Tuning a nanobody against a hydrogenase maturation protease

A protein surface that mixes exposed leucine and isoleucine with charges of both signs poses an awkward problem: a binder has to cover the greasy side chains while leaving each nearby charge either a partner or access to water. That was the situation at this largely helical site on a hydrogenase maturation protease from a Bacteroidota bacterium. The structures and binding effects below are a prediction model's presumably sensible guesses, and none was measured.

The target sequence: MSDGKRYTSPGDSERILFAGIGNLLRSDDGVGVALCRKLMPSEHRQILLAEMSIENYIGKINRMAPEKLILVDCVDFGRRPGYWRFLPVEELKETTFHTHHISLKTVSELFDMPVWVLGIQPRRLEFGESLSPDVQATTDHLAEMINASGGTACFNELSAAICLENQ

The starting binder, a 117-residue nanobody: EVQLVESGGGLVQTGGSLRLSCTASGSISIFDLMGWYRQVPGTQYELVAGITNRGKTAYEDSVKGRFTISRDNAKNTLYLQMNSLKPEDTGMYYCAGKGPRAGSGSWGQGTQVTVSS

Structure prediction before any mutation:
């Protein structure tokens, strides 16, 4: 138990892996990779840029054995560009479109730890090396929030932010 | 370099069954993930069924309850039991193994499955 005797809470040492998914050459389809590139690695935050090949990293991720895995990806929620959700992968609807080649829900069943998705609604998916302004703004906001957080606190802040920002 | 060779494809009527086999030229224990893939028009392959070296399995929703993946490390063989086949299951099925290092993965040449009404 960690209380006033330590400078960190128990959740600050939890290892969380962020895996960035997407194609940087397809405009907002690169948002998962772009966000993860802005995240600062630390003793409790690991970053993996999976890009288009998340299934090639299943063995590596399972051997790394993070306590939790967050898949960061462009997801079509049918909402405004820059809308975002943070949810357990099991809660993704089967009708939610993904902009990449592999069903996140299917592939996630092969990981050995709890899997969450941080999904961001795109505006544009054609060739392009830049995020749309709305998607870029969300990316910057989430990166700042995540970099300021640690371990379990990151989960709590993401969950709380989605409740406030969806109002 | 491990080579993978599929077999067991063919023509079958709706409601029928097929068992696909994927025999390796060497040990399949080197693969973190093995799976059966179906090519989507264009350049994409979709994972139909997968199995890790720890025995976890996953299935695309359209085949759950009808398909069963298994691997036999002693025989260096991956299987896909396909039951209650539907015309929508028609396609070229590829066996693939993905290892821990870049370039350590393998793909087979594919076996055709055709389901007639």
């Amino acid at each position: 138990m960690s209380d006033g005797k330590r400078y960190t809470s128990p959740g600050d040492s939890e290892r969380i892996l962020f895996a960035g998914i997407g194609n940087l050459l397809r405009s907002d389809d690169g948002v998962g990779v772009a966000l993860c590139r802005k995240l600062m690695p630390s003793e409790h935050r690991q970053i993996l840029l999976a890009e288009m090949s998340i299934e090639n990293y299943i063995g590596k991720i399972n051997r790394m054995a993070p306590e939790k895995l967050i898949l960061v990806d462009c997801v079509d929620f049918g909402r405004r560009p820059g809308y975002w959700r943070f949810l357990p992968v099991e809660e993704l609807k089967e009708t939610t479109f993904h902009t990449h080649h592999i069903s996140l829900k299917t592939v996630s069943e092969l990981f050995d730890m709890p899997v969450w998705v941080l999904g961001i609604q795109p505006r544009r998916l054609e060739f392009g090396e830049s995020l749309s302004p709305d998607v870029q703004a969300t990316t910057d906001h989430l990166a700042e929030m995540i970099n300021a957080s640690g371990g379990t606190a990151c989960f709590n802040e993401l969950s709380a932010a989605i409740c406030l920002e969806n109002q | 370099e491990v080579q993978l060779v599929e077999s067991g494809g063919g023509l079958v009527q709706t409601g029928g069954s097929l068992r696909l086999s994927c025999t390796a030229s060497g040990s399949i224990s080197i693969f973190d993930l093995m799976g059966w893939y179906r090519q989507v028009p264009g350049t994409q392959y979709e994972l139909v069924a997968g199995i890790t070296n720890r025995g976890k399995t996953a299935y695309e929703d359209s085949v759950k309850g009808r398909f069963t993946i298994s691997r036999d490390n002693a025989k260096n063989t991956l299987y896909l039991q396909m039951n209650s086949l539907k015309p929508e299951d028609t396609g070229m099925y590829y066996c693939a193994g993905k290892g821990p290092r870049a370039g350590s993965g393998s793909w087979g040449q594919g076996t055709q499955v055709t389901v007639s009404s």

Residues are numbered sequentially along each chain, without an antibody numbering scheme. A script chose the changes, and each step was made on the best design so far, called the parent.

The first step was D32->T in CDR1, where the aspartate lay against target G59 and formed a salt bridge with target R63. The predicted consequence was greatly weakened binding. The variant could not be placed reliably on the target. Threonine has no charge, so losing the pairing with the arginine was a likely cause.

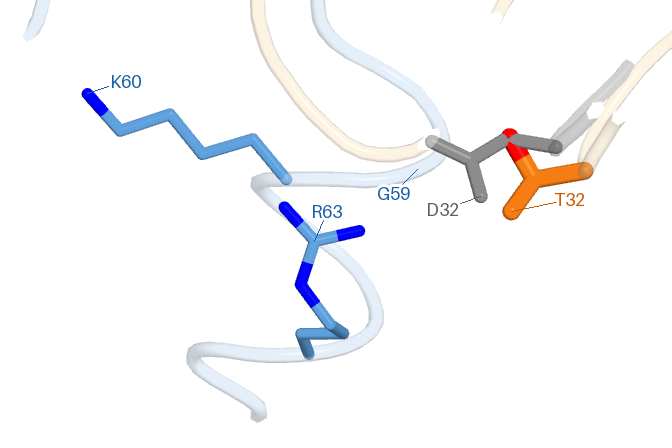
D32->T near target G59, K60 and R63, with the old side chain in gray, the new one in orange and target residues in blue. Dashes in these pictures mark polar contacts in a single prediction; the description keeps to bonds found in a majority of the models.

Next came G50->V/R54->Y in CDR2. The glycine had grazed target L110, and the arginine had made a salt bridge with target D112. This variant's affinity was estimated to be lower than the parent's. No trustworthy complex emerged. Valine may have crowded the leucine, and tyrosine could not replace the positive charge, but the two effects could not be separated.

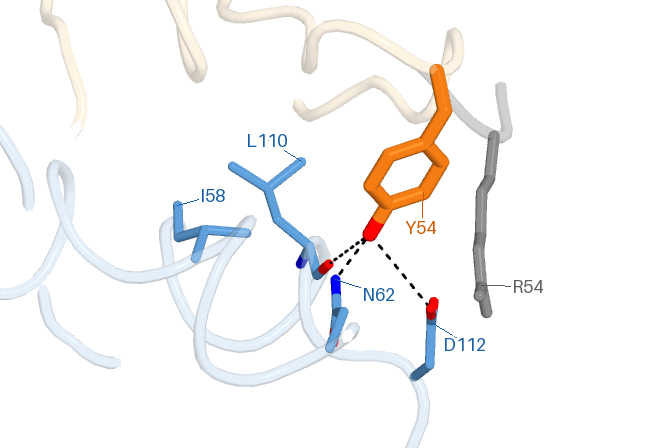
R54->Y with target I58, N62, L110 and D112.

G103->P altered a CDR3 glycine that had no lasting contact with the target. According to the prediction, it made the binder better at holding the target, and this variant became the parent. The proline made no stable contact either, so contacts did not explain the gain. Proline restricts the backbone and may have reduced the flexibility that the loop had to give up on binding.

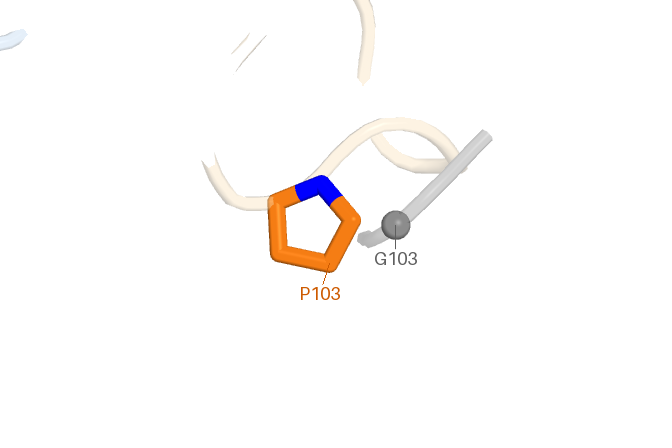
G103->P, with no target residue near enough to draw.

G50->Y/Y59->N changed two CDR2 residues with only glancing contacts, the glycine to target L110 and the tyrosine to target T106 and E109. In the model, introducing the pair severely impaired binding. The binder's position became uncertain. Both variants that enlarged binder G50 had now fared worse, which suggested limited room there, although each carried a second change.

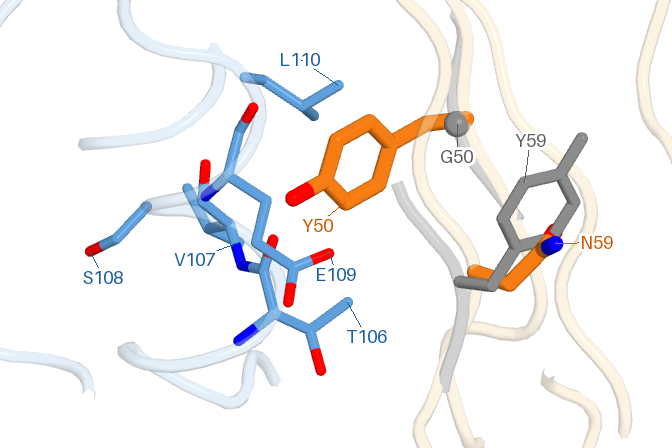
G50->Y/Y59->N laid onto the earlier design's pose, beside target T106, V107, S108, E109 and L110.

In A58->I/G99->S, the CDR2 alanine had rested against target E109 and L110, while the CDR3 glycine had no regular partner. The computed result was much weaker binding, with no dependable bound arrangement. A branched isoleucine may not have fitted where a methyl group sat, though the serine could also have disturbed CDR3.

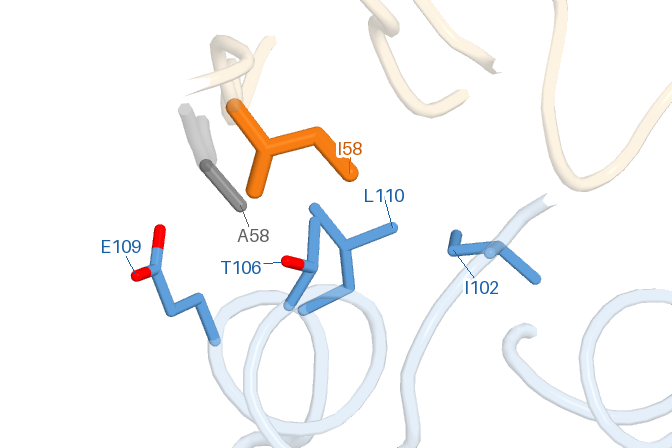
Binder A58->I with target I102, T106, E109 and L110.

K56->N replaced a CDR2 lysine that hydrogen bonded to the backbone of target F111. The estimated affinity fell below the parent's. The binder shifted on the target, and the new asparagine found no consistent contact. It was probably too short to reach the surface that the lysine had touched.

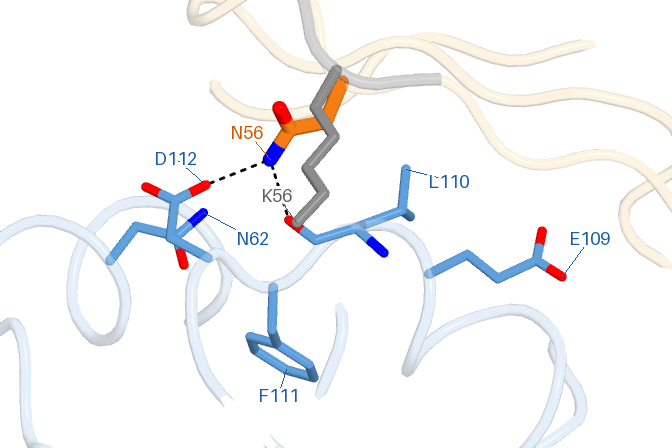
Binder K56->N with target N62, E109, L110, F111 and D112.

D32->H returned to the CDR1 aspartate that met target G59 and R63. By the prediction, this left the binder far worse at holding the target, and no convincing complex was found. Histidine is bulkier than aspartate and mostly neutral. Taken with the threonine result, this pointed to a need for negative charge opposite the target's arginine.

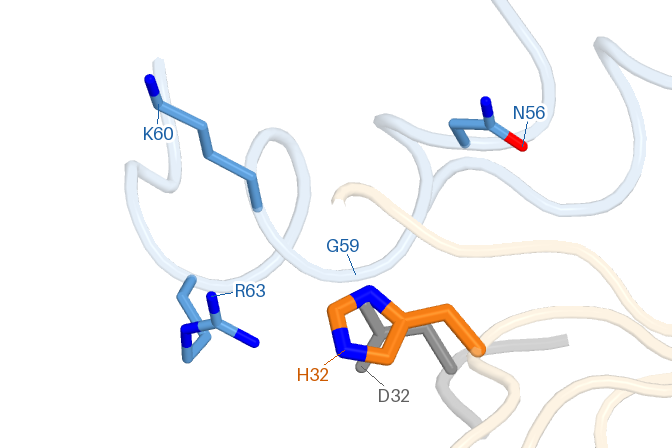
D32->H with target N56, G59, K60 and R63.

K56->M exchanged the lysine bonded to the target F111 backbone for an uncharged side chain of similar length. Once in the binder, it was predicted to impair binding sharply. The model could not settle on a placement. Length alone appeared insufficient, and since both asparagine and methionine lack the lysine's charged tip, reach and charge may have mattered together.

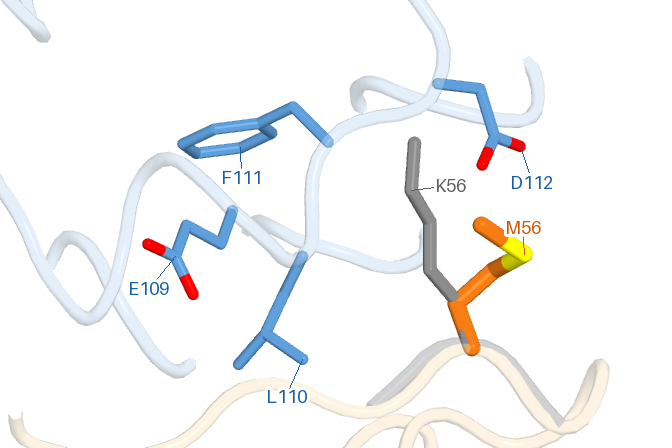
K56->M laid onto the earlier design's pose, near target E109, L110, F111 and D112.

K98->T changed a CDR3 lysine that formed a salt bridge with target E55 and leaned on target N56. The modelled consequence was weakened binding. Threonine only brushed those two residues. Elsewhere, binder E60 gained a hydrogen bond to target T106, and binder L33 lost its packing against target L110. The short, neutral side chain probably gave up more than the new bond repaid.

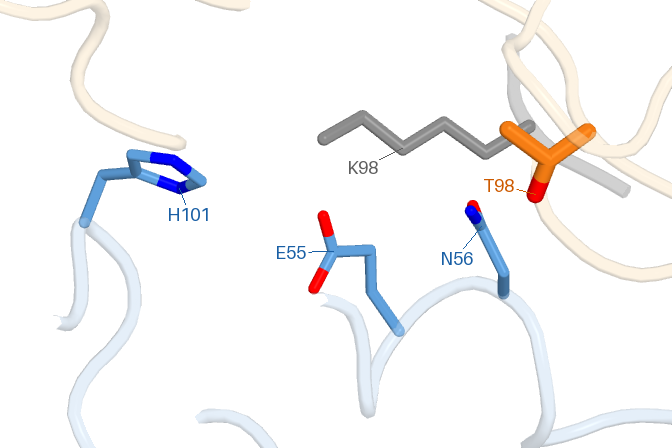
K98->T with target E55, N56 and H101.

K98->N put an amide in place of the same lysine, the partner of target E55 and N56. Affinity was estimated to be lower than the parent's. The asparagine packed against target N56 and hydrogen bonded to it, and the backbone of binder P103 bonded to it too. The salt bridge was gone, however, suggesting that neutral hydrogen bonds did not make up for a long, positive side chain here.

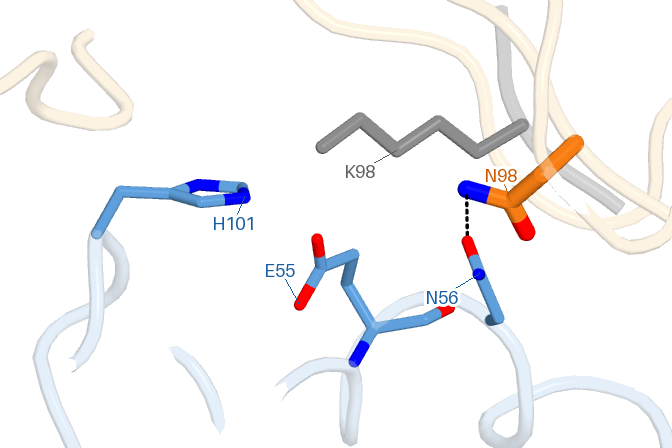
K98->N with target E55, N56 and H101.

L33->S/Y59->F involved the CDR1 leucine that lay against target L110 and the CDR2 tyrosine that skimmed target T106 and E109. According to the model, the pair made the binder worse at holding the target. Phenylalanine kept the tyrosine's light contacts, while serine only just reached target I58. Binder Y37 gained packing against target I102, and the binder P103 backbone bonded to target N56. Putting a small polar residue beside a hydrophobic patch was a plausible cost, but the missing tyrosine hydroxyl could not be ruled out.

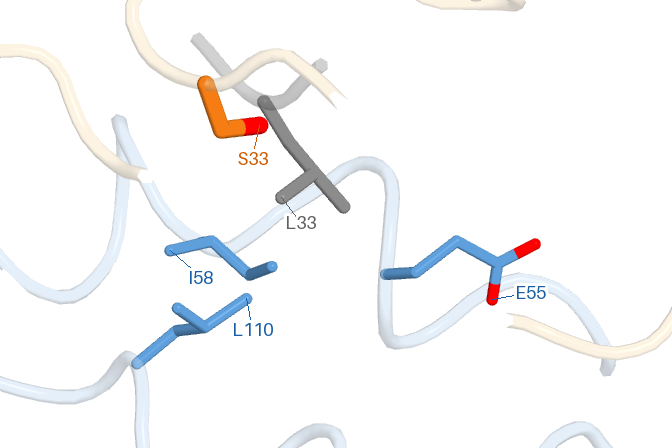
L33->S with target E55, I58 and L110.

T52->D replaced a CDR2 threonine that sat against target L110. Its introduction was computed to impair binding severely, and it left no reliable complex to inspect. The likely trouble was the cost of stripping water from a carboxylate next to a leucine, which offers it no polar partner.

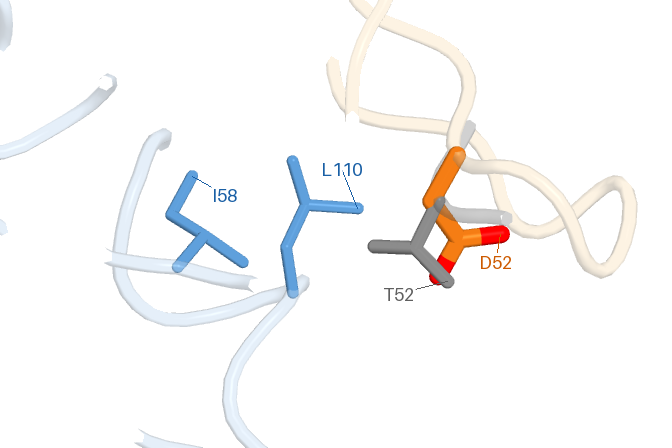
T52->D with target I58 and L110.

R54->S/K98->R changed two salt-bridging residues, the arginine paired with target D112 and the lysine paired with target E55. The predicted effect was weaker binding. The new arginine kept the bridge to target E55 and hydrogen bonded to target N56, whereas the serine made no persistent contact. That made the lost pairing with target D112 the more likely cause, although neither change was tested alone.

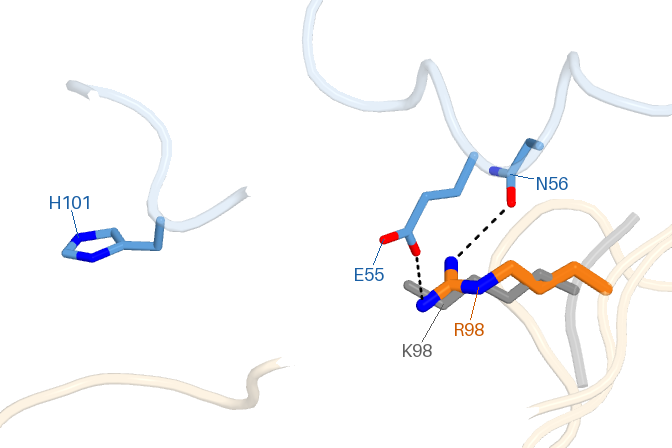
K98->R with target E55, N56 and H101.

L33->T shortened the CDR1 leucine that packed against target L110. The variant's affinity was estimated to be higher than the parent's, and it was carried forward. Threonine settled against target I58, and binder framework residue Y37 came to rest on target I102. The serine variant had gained that framework contact too, so it was unlikely to be the whole explanation. Threonine's extra methyl group may have supplied packing that serine could not.

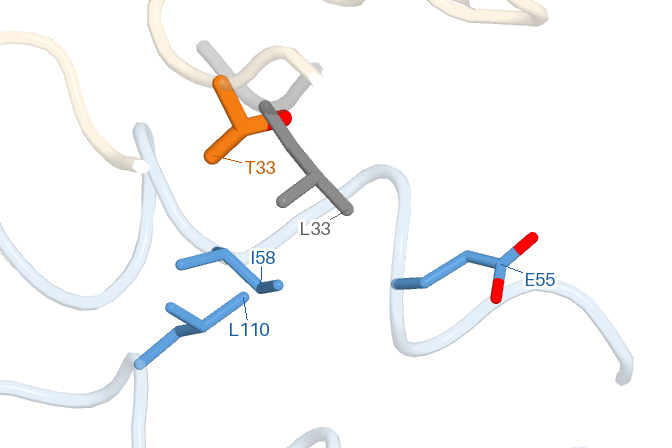
L33->T with target E55, I58 and L110.

G105->S added a side chain at a CDR3 position with no sustained target contact. The prediction had the binder holding the target far less well. Serine grazed target N56 and binder E60 gained a hydrogen bond to target T106, but binder K98 lost its salt bridge with target E55. Glycine may have allowed a loop shape that positioned the lysine, though the contacts alone did not clearly account for so large a drop.

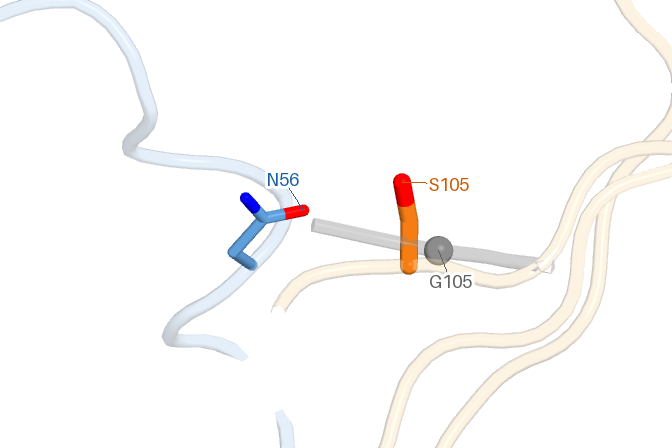
G105->S with target N56.

T57->Y/R101->I changed a CDR2 threonine in light contact with target E109 and L110, along with a CDR3 arginine that had no steady partner. Introduced together, they improved predicted binding, and both passed into the new parent. Tyrosine touched the same residues just as lightly, and isoleucine made no lasting contact. Binder R54 gained packing against target N62, while binder K56 lost its hydrogen bond to target F111, so that bond was apparently dispensable. The benefit may have been indirect and could not be assigned to either change.

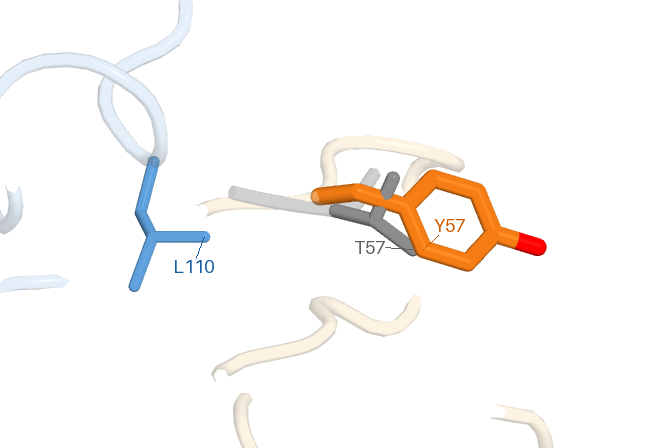
T57->Y with target L110.

P103->G restored the original CDR3 glycine in place of a proline that by now brushed target N56. The computed consequence was weakened binding. Glycine had no stable contact. Proline had thus been preferred in two backgrounds while hardly meeting the target, which supported the idea that it steadied the loop.

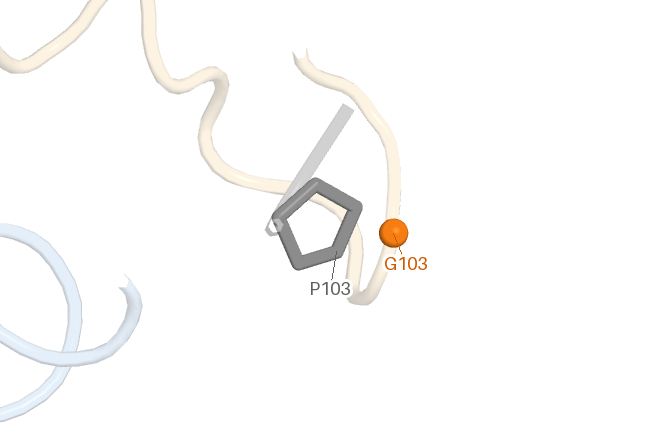
P103->G with the old binder laid onto the new pose and no target residue near enough to draw.

R54->E/K98->Q replaced the arginine that met target N62 and D112 and the lysine that now hydrogen bonded to target N56. Estimated affinity was far below the parent's. Glutamate found no regular partner, and glutamine packed against target N56 without the hydrogen bond. Binder K56 moved against target D112 and binder D61 formed a salt bridge with target K105, while binder L47 lost its packing against target I102. Removing two positive charges near target acids, and making one of them negative, probably spoiled the electrostatic match.

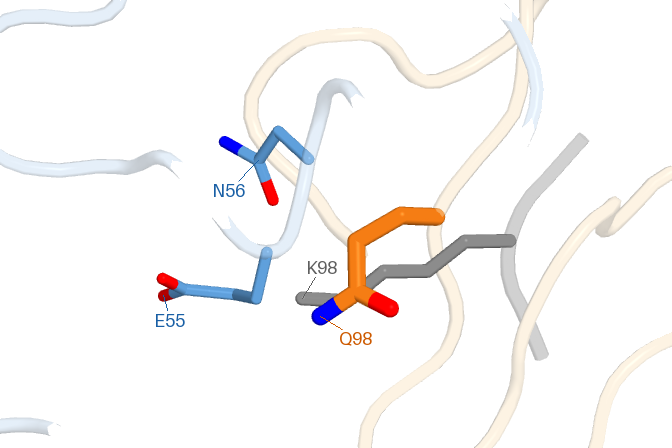
K98->Q with target E55 and N56.

The best design overall carried L33->T/T57->Y/R101->I/G103->P. It was predicted to bind far better than the starting nanobody, with moderate confidence in the modelled interface.

Its sequence: EVQLVESGGGLVQTGGSLRLSCTASGSISIFDTMGWYRQVPGTQYELVAGITNRGKYAYEDSVKGRFTISRDNAKNTLYLQMNSLKPEDTGMYYCAGKGPIAPSGSWGQGTQVTVSS

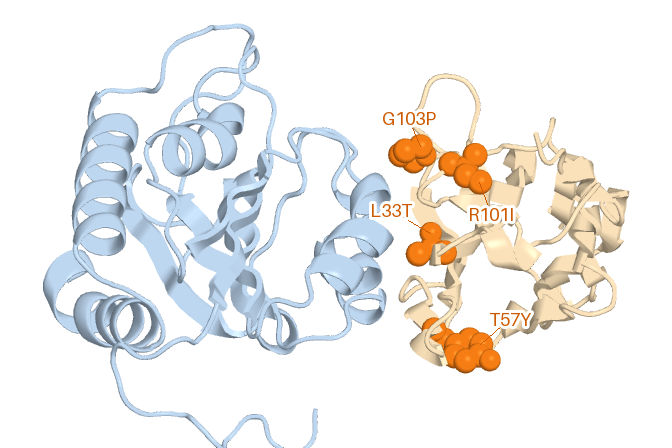
The whole final complex, with the target in pale blue, the binder in pale orange and the side chains that differ from the start as orange spheres.

For this target, the predictions favored matched charges around a closely fitted hydrophobic patch. On the binder, that meant an acid at D32 facing target R63, and long, positive side chains at R54 facing target D112, K98 near target E55 and N56, and K56 beside target L110. Small, uncharged residues suited the patch itself, with binder T33 on target I58 and binder T52 and A58 on target L110. The binder's framework also contributed contacts, though these positions were never varied: Y37, Y45 and L47 surrounded target I102, Q44 met target H100, and K64 paired with target E109.

Among binder positions with little direct contact, the predictions favored proline at 103, glycine at 105, and Y57 and I101 as a pair. They argued against removing or reversing the binder's charges at 32, 54, 56 and 98, against an acid at 52 beside the target's leucine and, less certainly because those changes came in pairs, against added bulk at 50 or 58.